# Side-chain replacements in a nanobody against a copper-binding protein

The target is the copper-binding protein from Azospira inquinata: MSPIPIAGQGTVPAESEAPAIPALIRKVDIAKARVMLTHAPVPSLHMSAMTMYFPVKDPAQLQGLKPGMKVQVVFSEREGRVEVAGIRAEE

The starting binder is a nanobody, numbered sequentially rather than by an antibody scheme: EVKLVESGGGLVQPGGSLRLSCAASGSFFWPYKTGWYRQTPGKQRDLVADIGITSRTKYGDSVKGRFTISRDNTKNTVYLQMNSLKPEDTAVYYCYGRDPDDEDYWGQGTQVTVSS

Co-folded model of the target and the binder:
Amino acid sequence: MSPIPIAGQGTVPAESEAPAIPALIRKVDIAKARVMLTHAPVPSLHMSAMTMYFPVKDPAQLQGLKPGMKVQVVFSEREGRVEVAGIRAEE
Amino acid sequence: EVKLVESGGGLVQPGGSLRLSCAASGSFFWPYKTGWYRQTPGKQRDLVADIGITSRTKYGDSVKGRFTISRDNTKNTVYLQMNSLKPEDTAVYYCYGRDPDDEDYWGQGTQVTVSS
């Protein structure tokens, strides 16, 4: 997991920031810490558009998210497993 | 629930080609890893090919260069193009998928027979 930046601590090279990916929430499963997303392609991970449950690294980020909301999602990948590193509702 | 439905098996002459398809249905779900295993009677299922959601592929040694796995996420379908088929490729071919909770899903199997 990449460290979450704290204000004033940004020394990582340019390719360290993961792009936010637009997605639509289909289901939220707080008990299993996962969210079903229909998401746009993620070229940095060679991941095409799809609808799938993704585990969420920090379940607190699911608070207030509901089916039908449009979100911006940051994915992370380790050993072929993909999870949500960050998720936030669009305005 | 996820269902995996295979198609495209059959009888083919040595040197021929077949294309297997596996469609996932029943939910808005696409496995982390999906692909194909094959089995002959009395033996374990052997990996033929798999492909992850990040498009990384893996092939069994005996099929490398002859078989190609691909996926079409708009159709929730994975394909196995089998070229230059040999009698040794005769088996029941199973589609499989693995979800984010590490649960495995298997299709019912489709017979591929390579014989003159």
């Amino acid at each position: 997991m990449s460290p979450i930046p704290i204000a004033g601590q940004g020394t990582v090279p340019a390719e360290s920031e993961a792009p936010a990916i637009p997605a639509l929430i289909r289901k939220v499963d707080i008990a299993k810490a996962r969210v079903m997303l229909t998401h746009a392609p993620v070229p940095s991970l060679h991941m095409s558009a799809m609808t799938m449950y993704f585990p969420v690294k920090d379940p607190a980020q699911l608070q207030g998210l509901k089916p039908g909301m449009k979100v911006q999602v940051v994915f992370s990948e380790r050993e072929g497993r993909v999870e949500v590193a960050g998720i936030r509702a669009e305005e | 629930e996820v269902k995996l439905v295979e198609s495209g098996g059959g009888l083919v002459q040595p040197g021929g080609s077949l294309r297997l398809s596996c469609a996932a249905s029943g939910s808005f779900f696409w496995p982390y890893k999906t692909g194909w295993y094959r089995q002959t009677p009395g033996k374990q299922r052997d990996l033929v090919a798999d492909i992850g959601i990040t498009s990384r592929t893996k092939y069994g040694d005996s099929v490398k260069g002859r078989f190609t796995i691909s996926r079409d996420n708009t159709k929730n379908t994975v394909y196995l193009q089998m070229n230059s088929l040999k009698p040794e490729d005769t088996a029941v071919y199973y589609c499989y998928g693995r979800d984010p909770d590490d649960e495995d899903y298997w299709g019912q199997g489709t017979q591929v027979t390579v014989s003159s």

Every structure and binding effect described here is computed, not measured.

## Tyr32Trp + Thr54Leu + Asp102Lys

This variant is predicted to associate less readily than the starting nanobody, which remains the working design. Originally, Tyr32 in the CDR1 loop meets target Arg81 and Val82, Thr54 in CDR2 meets target Leu45, and Asp102 in CDR3 forms a salt bridge with target Arg81. The variant cannot be placed reliably. Lysine facing arginine may cause repulsion, but its effect is not isolated.

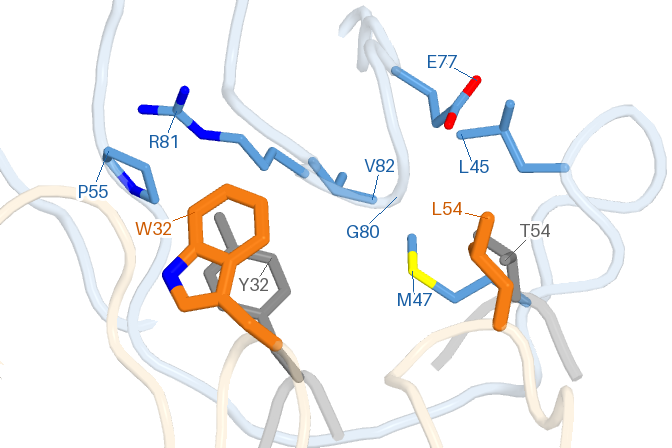
Tyr32Trp + Thr54Leu near target Leu45, Arg81 and Val82, with old side chains gray, new ones orange and target residues blue. Only one of the repeated predictions is pictured each time, with dashes for its possible hydrogen bonds; a bond that most other predictions lack is treated as absent in the text.

## Pro100Ser

In the computation, Pro100Ser appears to boost binding, and it enters the working design. This CDR3 proline only grazes target Tyr53, Pro55 and Arg81; serine does likewise and also brushes target Arg34. Meanwhile, binder Asp101 gains a salt bridge with target Lys32. Removing proline's backbone constraint may let the loop settle more favorably.

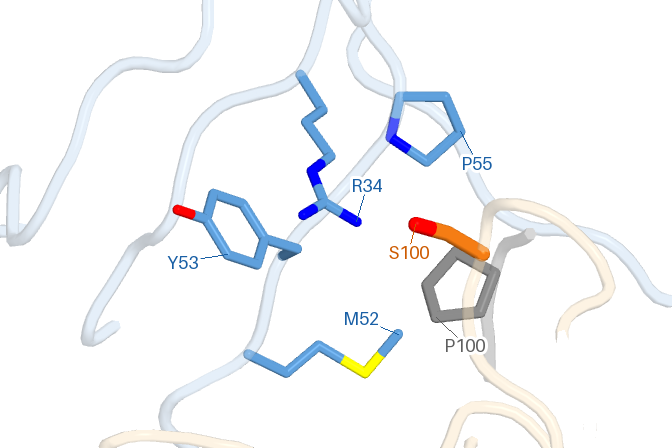
Pro100Ser near target Arg34, Tyr53 and Pro55.

## Tyr32Ala

Tyr32Ala weakens predicted binding and is dropped. The tyrosine lies against target Met52, Arg81 and Val82 and hydrogen-bonds to the Val82 backbone. Alanine leaves no dependable bound arrangement, plausibly because a methyl group cannot replace the ring's broad surface.

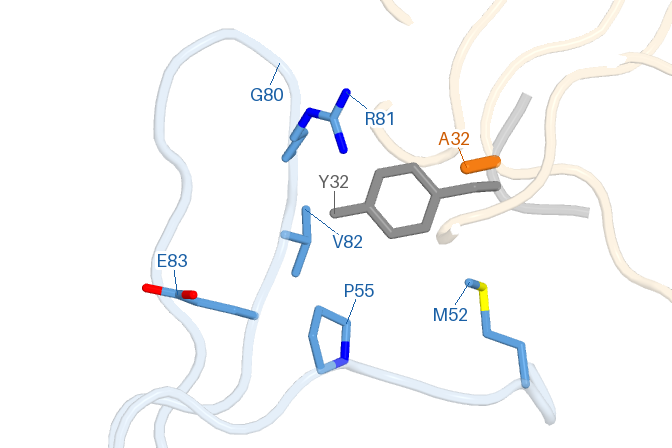
Tyr32Ala near target Met52, Arg81 and Val82.

## Ser27Asp + Tyr32His + Ser100Arg

This variant is expected to associate far less readily than the working design. Binder Ser27 has no lasting target contact, whereas Tyr32 is well engaged and histidine offers a smaller, more polar ring. Arg100 would bring positive charge near target Arg34 and Arg81. Either change could hurt, but the variant's placement is too uncertain to tell.

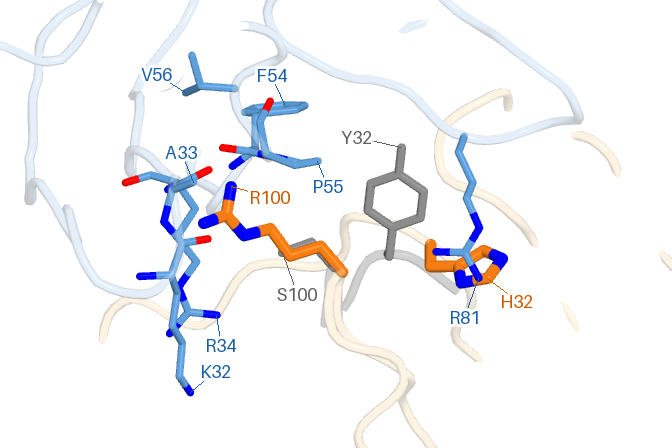
Tyr32His + Ser100Arg, superimposed on the earlier design's pose, near target Lys32, Arg34 and Arg81.

## Tyr32Trp

As modelled, Tyr32Trp alone appears neutral, so tyrosine stays. Tryptophan rests against target Gly80 and Arg81, giving up target Met52 and Val82 and the backbone hydrogen bond. Binder Asp101 also loses its bridge to target Lys32. The larger aromatic face may compensate for these losses.

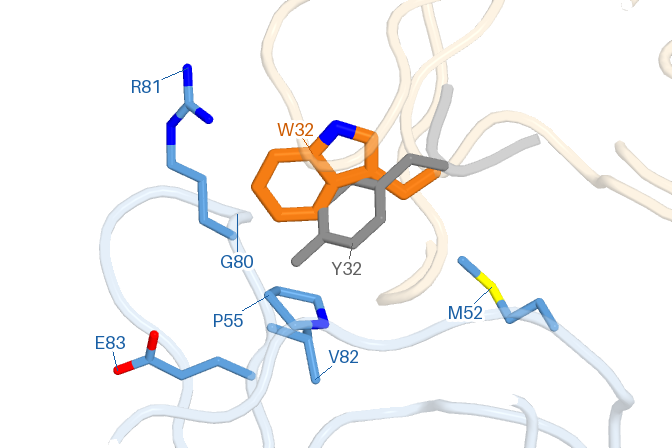
Tyr32Trp near target Met52, Gly80, Arg81 and Val82.

## Tyr32Ile

Tyr32Ile weakens computed binding and is discarded. Tyrosine's contacts with target Met52, Arg81 and Val82 give way to an uncertain placement. Alongside the alanine and tryptophan results, this suggests that the site favors a large, flat ring over mere hydrophobicity.

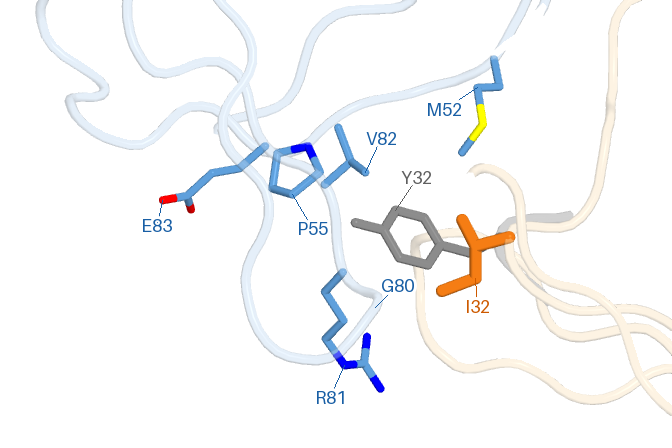
Tyr32Ile near target Met52, Arg81 and Val82.

## Thr54Asn

The Thr54Asn variant is predicted to associate far less readily than the working design. Threonine nestles against target Leu45 and Met47, while the variant has no reliable bound geometry. Asparagine lacks threonine's methyl group and branching near the backbone, so its amide probably suits these nonpolar neighbors poorly.

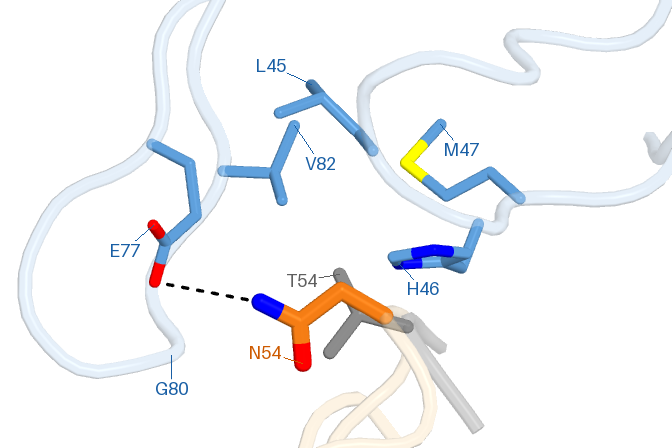
Thr54Asn near target Leu45, Met47 and Glu77.

## Phe28Gly + Phe29Val + Ser100Gly

This combination appears neutral in the prediction and is not kept. Removing the Phe28 ring from CDR1 sacrifices contact with target Arg26, Met36 and Thr51. However, Val29 engages target Tyr53, where Phe29 only skimmed target Thr51. Gly100 makes no lasting contact, and binder Thr54 loses target Met47. The gain may offset the losses, or the lost contacts may matter little.

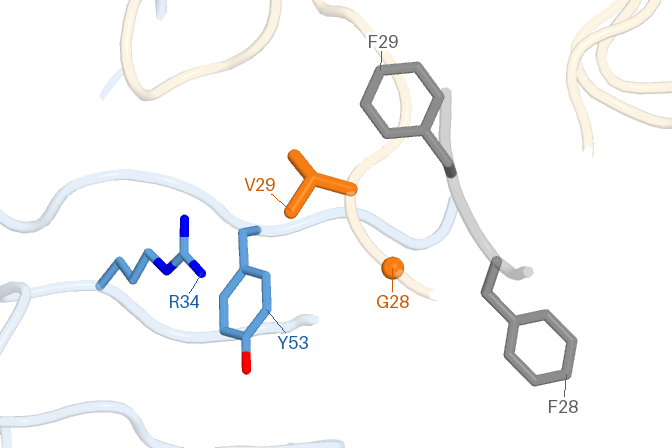
Phe28Gly + Phe29Val near target Arg34 and Tyr53, with the old binder superimposed on the new pose.

## Phe29Asp + Tyr32Trp + Gly52Thr

Together these replacements greatly improve predicted binding, and all enter the working design. Asp29 lies against target Tyr53 and forms a salt bridge with target Arg34, which binder Asp101 releases. Trp32 again meets target Gly80 and Arg81. In CDR2, Thr52 reaches target Gly80, where glycine made no steady contact. Nearby, binder Thr54 gains packing and a hydrogen bond with target Glu77, and binder Arg56 gains contact with target Glu79.

Since Tyr32Trp alone is neutral, the benefit probably involves the new charge pair, the closer CDR2 fit, or cooperation among the replacements.

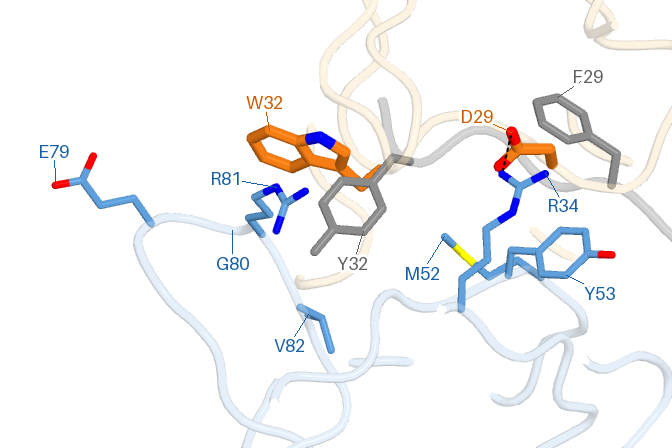
Phe29Asp + Tyr32Trp near target Arg34, Tyr53, Gly80 and Arg81.

## Ile53Gln + Thr54Ile + Asp101Tyr

This variant is computed to associate far less readily than the working design. Binder Ile53 occupies a hydrophobic patch of target Met47, Met50, Met52 and Val82. Glutamine loses Met47 and Met50 there, though it hydrogen-bonds to the Val82 backbone. Ile54 cannot keep threonine's hydrogen bond to target Glu77. Tyr101 trades the salt bridge to target Lys32 for packing against Lys32 and Arg34 and a hydrogen bond to the latter.

Binder Ser55 and Asn73 also lose their hydrogen bonds to target His46 and Ser48. Disruption around CDR2 may outweigh the new contacts.

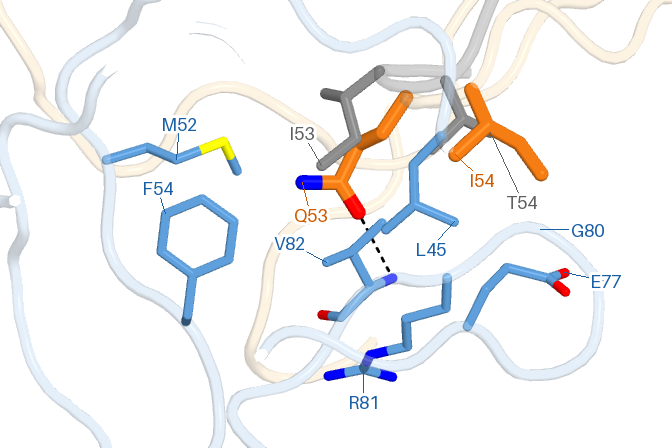
Ile53Gln + Thr54Ile near target Leu45, Met52, Glu77 and Val82.

## Arg56His

By prediction, Arg56His appears to compromise binding, so arginine stays. This CDR2 residue forms a salt bridge with target Glu77 and lies along target Glu79. Histidine only grazes target Glu77 and Gly80. Being shorter and mostly uncharged, it probably matches this acidic edge less well.

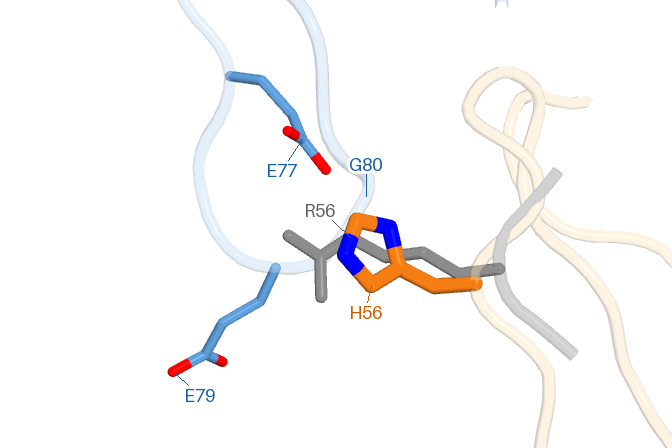
Arg56His near target Glu77, Glu79 and Gly80.

## Asp101Gln

Asp101Gln improves modelled binding and joins the working design. Aspartate's salt bridge with target Lys32 becomes simple packing against that lysine. The contacts alone do not explain the gain. One possibility is that the charge pair does not repay the cost of stripping water from a carboxylate, while a neutral amide costs less.

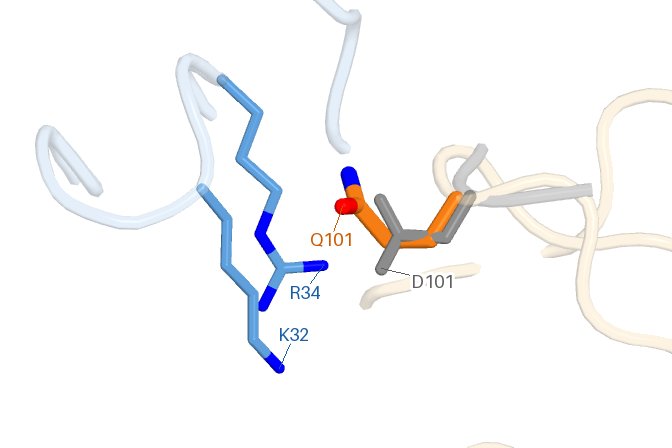
Asp101Gln near target Lys32 and Arg34.

## Arg56His with Gln101 present

This Arg56His variant is expected to associate less readily than the updated working design. Histidine again gives up the bridge to target Glu77 and contact with Glu79. Binder Thr54 also loses target Glu77, and framework Asn73 loses target Met50. The repeat supports a preference for a long, positive side chain here.

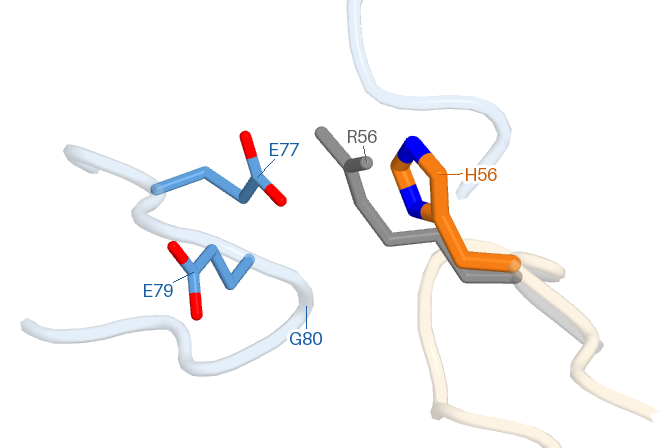
Arg56His beside target Glu77, Glu79 and Gly80.

## Asp29Gly + Ile53Thr + Ser55Val

These replacements appear to compromise computed binding and are dropped. Gly29 loses the bridge to target Arg34 and only brushes target Tyr53. Thr53 retains target Met50 and Met52 but loses Met47 and Val82. Val55 has no hydroxyl and loses the hydrogen bond to the target His46 backbone. Each loss could contribute.

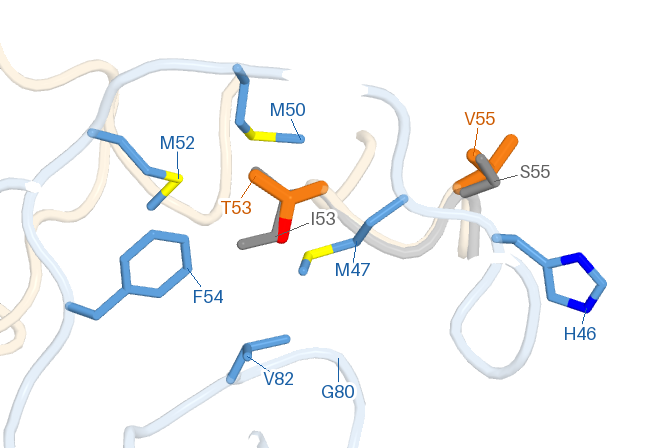
Ile53Thr + Ser55Val near target His46, Met47, Met50, Met52 and Val82.

## Pro31Gly + Thr52Ser + Gln101Glu

This combination greatly weakens predicted binding and is discarded. Gly31 grazes target Met52, whereas proline had no steady contact but may have stiffened CDR1. Ser52 loses target Gly80, and Glu101 restores a salt bridge with target Lys32. Binder Trp32 gains target Val82, Thr54 shifts from target Glu77 to Met47, and Arg56 loses target Glu79. The cause is not isolated, but an added salt bridge does not guarantee a better prediction.

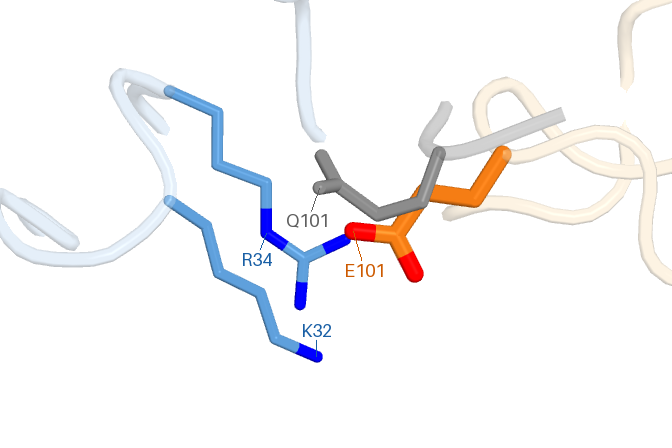
Gln101Glu near target Lys32 and Arg34.

## Phe28Ile + Thr54Asn + Ser55Gly

This variant is modelled as associating far less readily than the working design. Ile28 keeps target Met36 but loses Lys27, Asn54 exchanges target Leu45 and Glu77 for Met47, and Gly55 loses the hydrogen bond to target His46. Thr54Asn is a likely contributor, given its large effect alone in an earlier design.

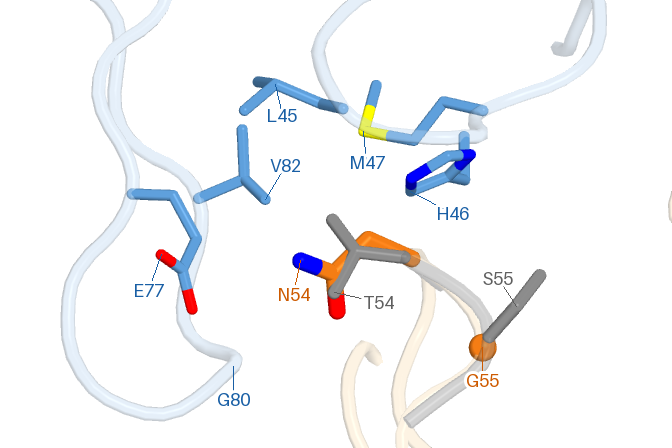
Thr54Asn + Ser55Gly near target Leu45, His46, Met47 and Glu77.

## Trp30Val + Thr52Gln + Arg56Tyr

In the computation, this set appears to compromise binding severely and is not kept. Val30 preserves tryptophan's contact with target Met52, but Gln52 loses target Gly80. Tyr56 leaves target Glu77 and Glu79 and merely skims target His46. Binder Thr54 shifts from target Glu77 to Met47, and Ser100 gains target Pro55. Losing arginine's charge pair probably contributes, as the histidine variants suggest.

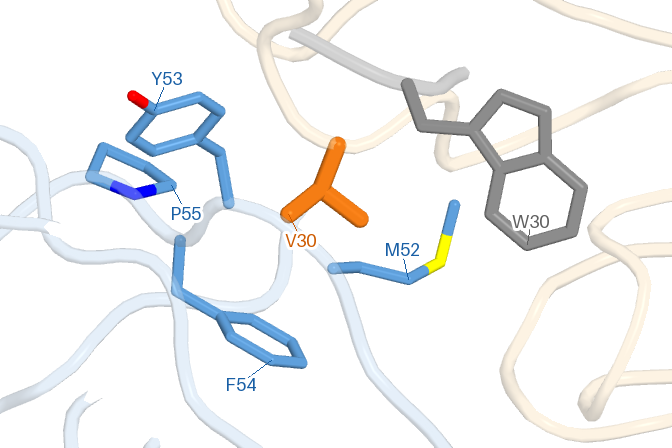
Trp30Val near target Met52 and Tyr53, with the old binder superimposed on the new pose.

## The resulting design

The best design carries Phe29Asp + Tyr32Trp + Gly52Thr + Pro100Ser + Asp101Gln. It is predicted to bind far better than the starting nanobody, with a confidently modelled interface.

Its sequence is: EVKLVESGGGLVQPGGSLRLSCAASGSFDWPWKTGWYRQTPGKQRDLVADITITSRTKYGDSVKGRFTISRDNTKNTVYLQMNSLKPEDTAVYYCYGRDSQDEDYWGQGTQVTVSS

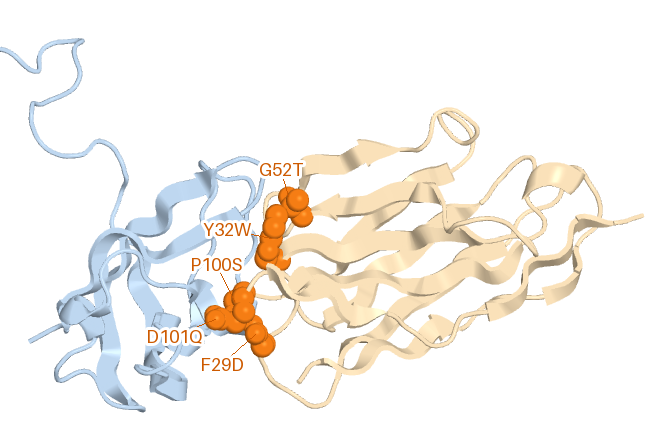
The whole final complex, with the target pale blue, the binder pale orange and side chains that differ from the start as orange spheres.

## What this target wants from a binder

In CDR2, the predictions favor hydrophobic Ile53 against the target's methionine-rich patch, Thr54 beside target Leu45, and positive Arg56 at target Glu77. Compact Thr52 meets target Gly80, while Ser55 and framework Asn73 supply hydrogen bonds. Of these positions, only 54 and 56 are tested singly.

In CDR1, they favor a large aromatic ring at position 32 against target Arg81 and, on evidence from combined replacements, acidic Asp29 opposite target Arg34. In CDR3, they prefer serine to proline at 100 and neutral glutamine to aspartate at 101, with Asp102 still paired with target Arg81.

The predictions most clearly disfavor alanine or isoleucine at binder position 32, asparagine at 54 and histidine at 56. More tentatively, they advise against making position 53 polar, removing the hydroxyl at 55, or putting positive charge at 100 or 102 near the target's arginines.